The starting design was a nanobody directed at 6,7-dimethyl-8-ribityllumazine synthase, an enzyme of riboflavin biosynthesis.

Target sequence: MEHFEKGVVTKAGLNGTGLRVLIVHTRWNLPVVEALVKGTVNTLQAHGVEATNIVIKDVPGAYELPFASQSLLQSAKVPFDACISIGVLIKGSTMHFEYIADATSQGLMRVGLDTRIPVIFGVLTCLTEDQAFERAGLGRGPSKGHNHGEDWAQAAIEMALLNRG

Starting nanobody: QVQLQESGGGLVQAGGSLRLSCAASGSISSLNRVGWYRQAPGKQRELVAHSLFDVINQYADSVKGRFTISRDNAKNTVYLQMNSLKPEDTAVYYCNAKKFKDGLPEYDYWGQGTQVTVSS

Residues are numbered sequentially along each chain, without an antibody numbering scheme. All structures and effects came from comparing computed models of the complex, and none was measured.

The nanobody's CDR2 lay against a target helix and the neighbouring strands. Binder F53 packed among target H25, E34, V37, K38 and I56, binder V55 and I56 covered target V41, and binder Q58 hydrogen-bonded to the backbone of target A51 and I54. From CDR1, N32 hydrogen-bonded to target E34, and R33 formed a salt bridge with target D58. CDR3 reached the target loop around R27 and W28 through F100, D102 and L104, while its E106 sat near target D58.

Each mutant was compared with its parent, the best design up to that point.

## G103→V

Changing G103→V in CDR3 was predicted to impair binding. The glycine had only grazed target R27 and W28, and the valine mutant could not be placed confidently on the target. A side chain that branches close to the backbone may have suited this loop poorly.

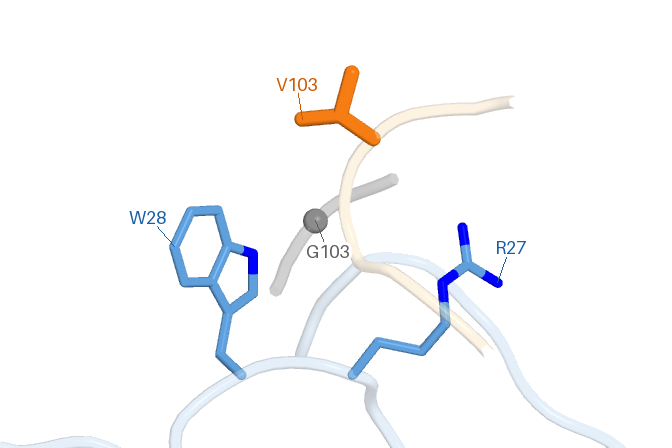
G103→V laid onto the parent's pose near target R27 and W28, with the old side chain in gray, the new one in orange and target residues in blue. Each close-up shows one of several predicted models, with close polar atoms joined by dashes; the text follows the consensus of the predictions, so the two can differ.

## G103→L

Predicted affinity was also lower with G103→L. Leucine branches farther from the backbone than valine, yet it too gave no reliable pose. Aliphatic bulk apparently offered no useful replacement for the glycine's light contact with target R27 and W28.

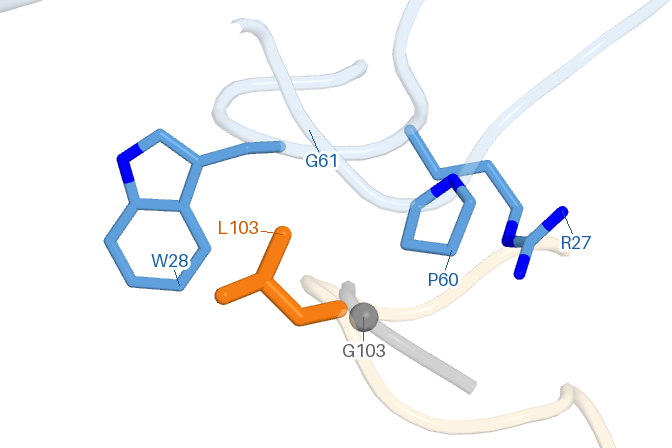
G103→L with target R27, W28, P60 and G61.

## V55→W

The CDR2 change V55→W was predicted to leave binding about the same. Valine had packed against target K38, V41 and N42, with a backbone hydrogen bond to Q45, whereas tryptophan lay on V37, K38 and V41 in a shifted pose.

Binder I56 and Q58 gained packing on target I56, and binder G103 gained a backbone hydrogen bond to target R27. However, binder F53 left target K38, and binder I56 left target A51 and I54. Gains and losses seemed to cancel, and valine was retained.

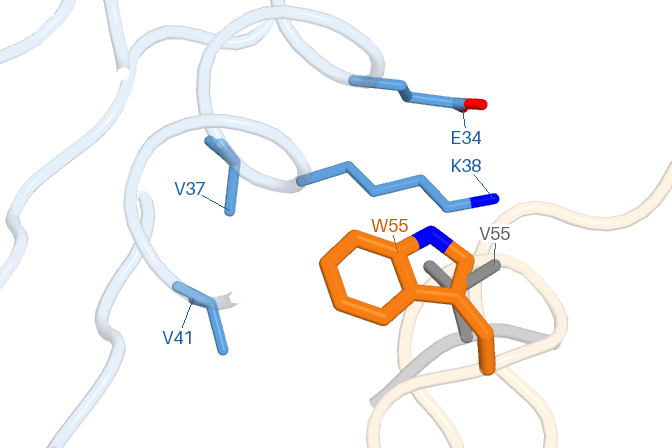
V55→W with target E34, V37, K38 and V41, the old binder laid onto the new pose.

## D102→F

D102→F, in CDR3, was predicted to be harmful. Aspartate had rested against target W28 and L30. Although those hydrophobic neighbours might seem to suit phenylalanine, the mutant's placement was uncertain, suggesting that a short polar side chain fitted better.

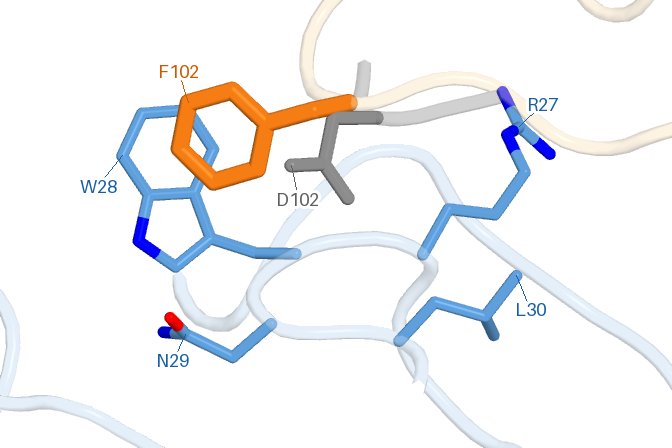
D102→F with target R27, W28, N29 and L30.

## R33→L

Replacing the CDR1 arginine, R33→L, was predicted to diminish binding. Leucine could not reproduce the salt bridge to target D58, and no dependable pose emerged. The site probably favored a long side chain able to donate hydrogen bonds.

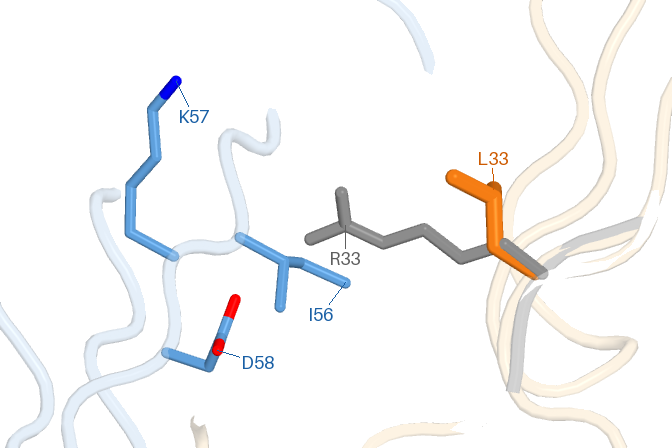
R33→L laid onto the parent's pose, with target I56, K57 and D58.

## S30→R

S30→R was predicted to improve binding, and this mutant became the parent. Neither serine nor arginine at this CDR1 position touched the target consistently, so direct contacts did not explain the gain.

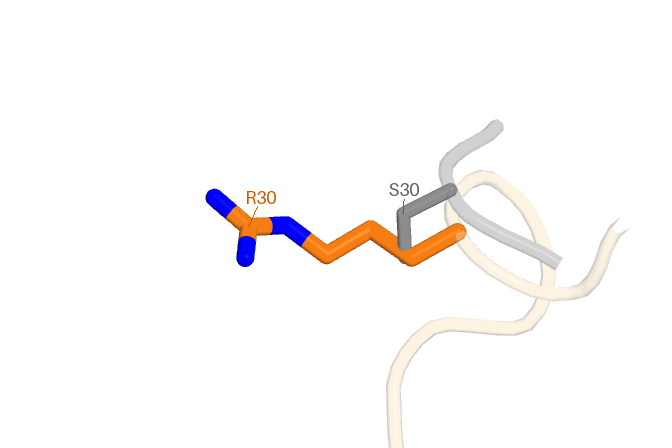
S30→R, with no target residue close enough to be drawn.

## R33→Y

Predicted affinity was much lower with R33→Y. In the current parent, the arginine both paired with target D58 and hydrogen-bonded to the backbone of target I56. The tyrosine mutant, like the leucine one, lacked a trustworthy pose. A rigid, neutral ring presumably could not match the reach and bonding geometry of arginine.

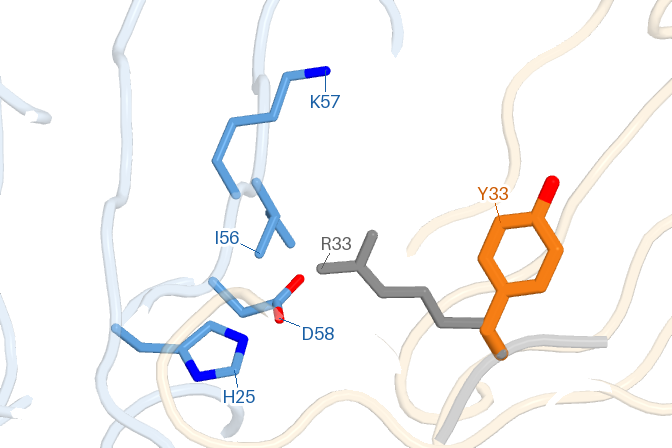
R33→Y laid onto the parent's pose, with target H25, I56, K57 and D58.

## E106→P

The CDR3 change E106→P was predicted to boost binding greatly and was carried forward. Glutamate had placed a negative charge near target D58, while proline packed against target R27. Relief of that repulsion, the new packing and perhaps a stiffer loop could each have contributed. The gain came despite the loss of the salt bridge between binder R33 and target D58, so that pairing was evidently dispensable here.

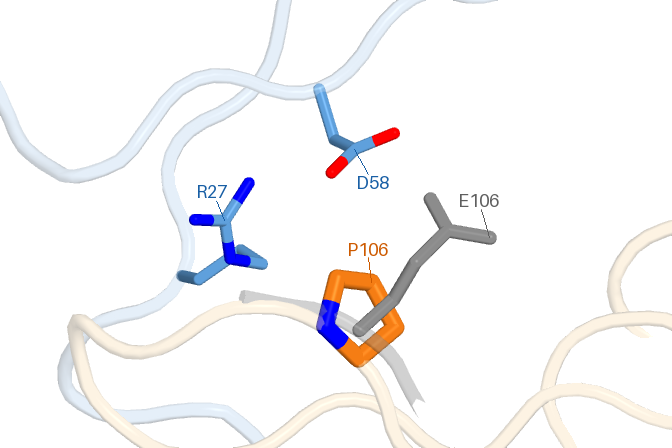
E106→P with target R27 and D58.

## F100→L

F100→L, in CDR3, was predicted to be harmless but brought no clear gain. Phenylalanine had spanned target H25, R27, L30 and D58, and the smaller leucine kept only L30. Binder F53 gained packing on target I56, while binder R33 lost its hydrogen bond to that residue's backbone. Hydrophobic contact with target L30 may have been enough at this position. The parent kept F100.

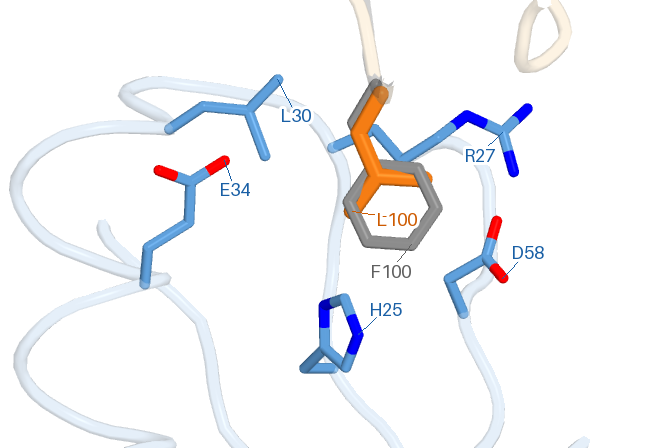
F100→L with target H25, R27, L30, E34 and D58.

## P106→R

P106→R was predicted to impair binding severely. Arginine formed a salt bridge with target D58, but the proline's packing on target R27 disappeared, as did the backbone hydrogen bond from binder V55 to target Q45. Since residues of either charge fared worse than proline, its compact shape or rigidity probably mattered more than charge pairing.

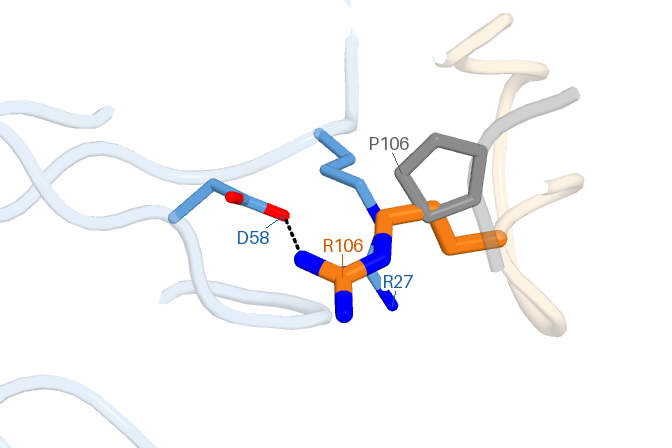
P106→R with target R27 and D58.

## G103→Y

Predicted affinity was higher with G103→Y, which produced the next parent. By this stage the glycine already made a backbone-to-backbone hydrogen bond with target R27. Tyrosine preserved it, added further hydrogen bonding with R27 and packed against target W28 and P60.

A flat aromatic ring plausibly suited those tryptophan and proline surfaces better than branched aliphatic groups did. However, valine and leucine had been tried before S30→R/E106→P, so the different parent may also have mattered.

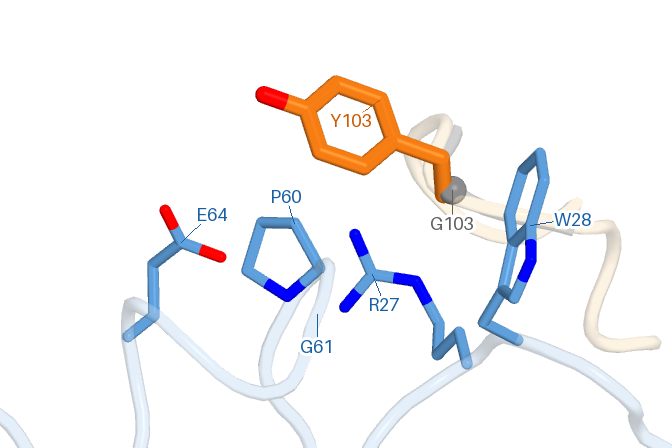
G103→Y with target R27, W28, P60, G61 and E64.

## P105→L

P105→L, in CDR3, was predicted to be very harmful. Both residues made only marginal contact with target R27, and the losses appeared elsewhere. Binder N32 and R33 lost their hydrogen bonds to target E34 and the target I56 backbone, respectively, and binder V55 came off target N42. Proline may have held CDR3 in a shape that seated the other loops correctly.

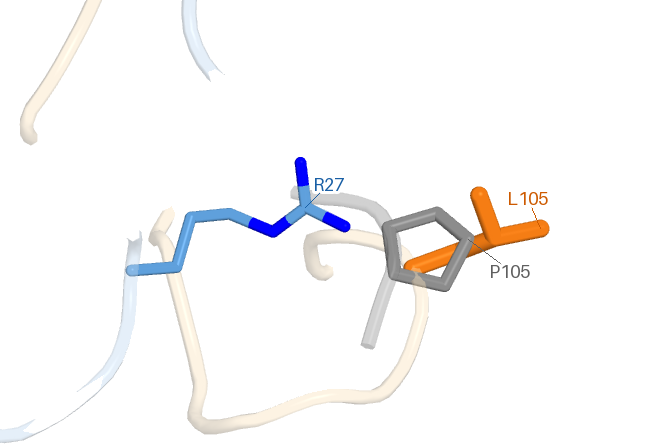
P105→L with target R27.

## F53→Y

Adding a hydroxyl in CDR2, F53→Y, was predicted to diminish binding sharply. Phenylalanine had packed against target H25, E34, V37 and K38. Tyrosine hydrogen-bonded to H25 and touched target I56, but no longer packed on E34. The contacts alone did not account for so large an effect, although burying a polar group may have cost more than the new bond returned.

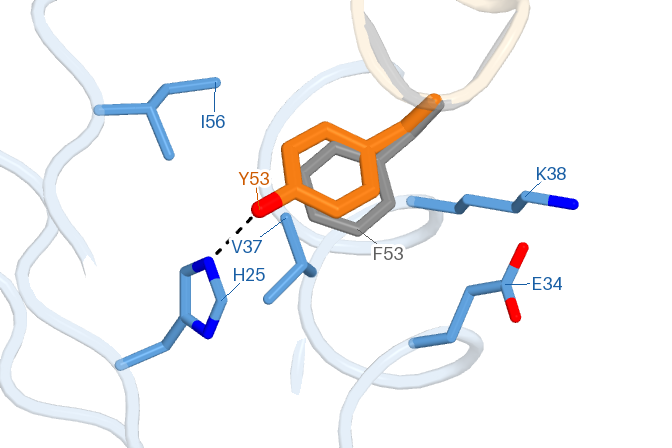
F53→Y with target H25, E34, V37, K38 and I56.

## D102→Q

D102→Q was predicted to impair binding. In this parent, aspartate packed on target W28 and hydrogen-bonded to the backbone of target N29. The longer, neutral glutamine kept only the packing, and binder L52 also lost contact with target I56. Together with the phenylalanine result, this pointed to a preference for a short hydrogen-bond acceptor.

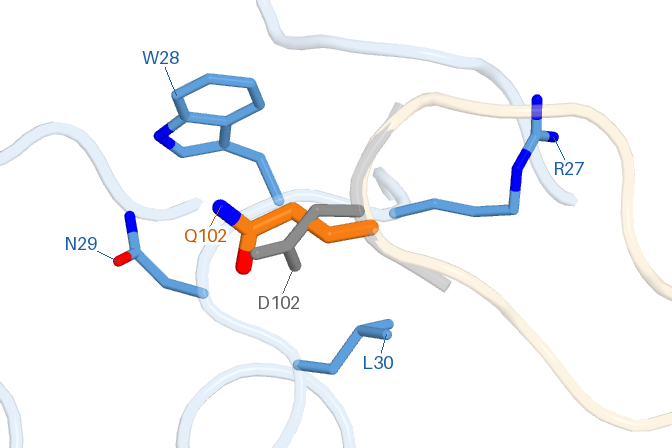
D102→Q with target R27, W28, N29 and L30.

## I56→L

Predicted affinity was lower with I56→L in the binder's CDR2. Leucine retained packing on target V41, A51 and I54 but exchanged target Q45 for target I56, which binder F53 also now touched. In CDR3, D102 lost its bond to target N29, and Y103 lost its backbone-to-backbone bond with target R27. Isoleucine's shape may have set an orientation that kept both ends of the interface engaged.

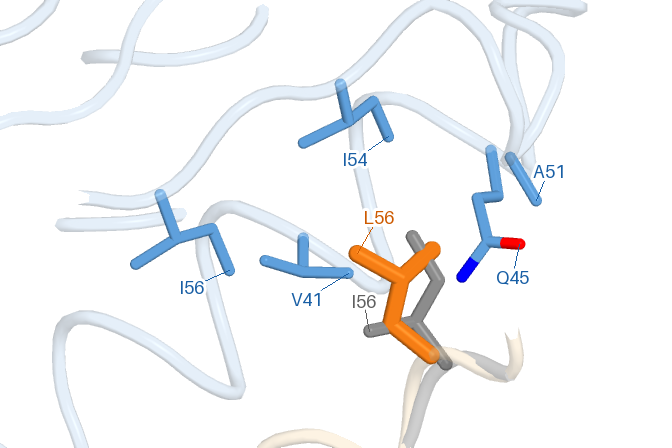
Binder I56→L with target V41, Q45, A51, I54 and I56.

## The resulting design

The best design carried S30→R/G103→Y/E106→P. Its predicted affinity was much higher than that of the starting nanobody, and its interface was modelled with confidence.

Final sequence: QVQLQESGGGLVQAGGSLRLSCAASGSISRLNRVGWYRQAPGKQRELVAHSLFDVINQYADSVKGRFTISRDNAKNTVYLQMNSLKPEDTAVYYCNAKKFKDYLPPYDYWGQGTQVTVSS

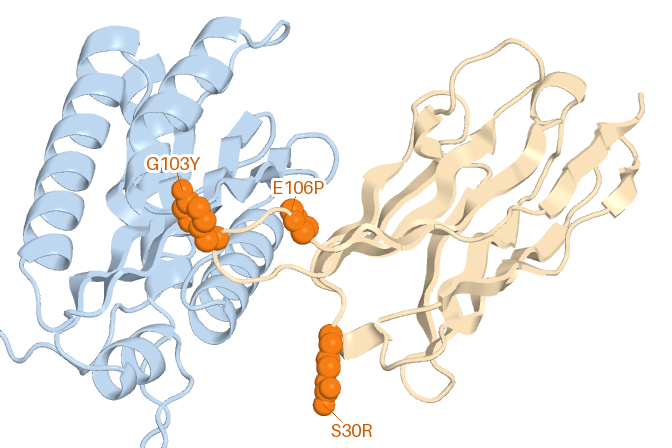
The whole final complex, with the target in pale blue, the binder in pale orange and side chains that differ from the start as orange spheres.

## What the target favored

Against the target's helix and strands, the predictions favored precisely shaped hydrophobic side chains in CDR2: phenylalanine at binder position 53 and isoleucine at 56. Binder N32 and Q58 supplied hydrogen bonds but were not varied. Arginine was preferred at binder position 33, where it reached the target I56 backbone, and at 30 for reasons that remained unclear.

At the target's R27–N29 loop, the models favored aspartate at binder position 102, tyrosine at 103 against target W28 and P60, and prolines at 105 and 106. Binder positions 55 and 100 each tolerated another hydrophobic residue without benefit.

The predictions argued against either charge at binder position 106, a hydroxyl at 53, larger side chains at 102, and leucine or tyrosine at 33. Leucine at 56 or 105 and, in the starting design, valine or leucine at 103 were also disfavored. A new salt bridge or hydrogen bond did not by itself ensure higher predicted affinity.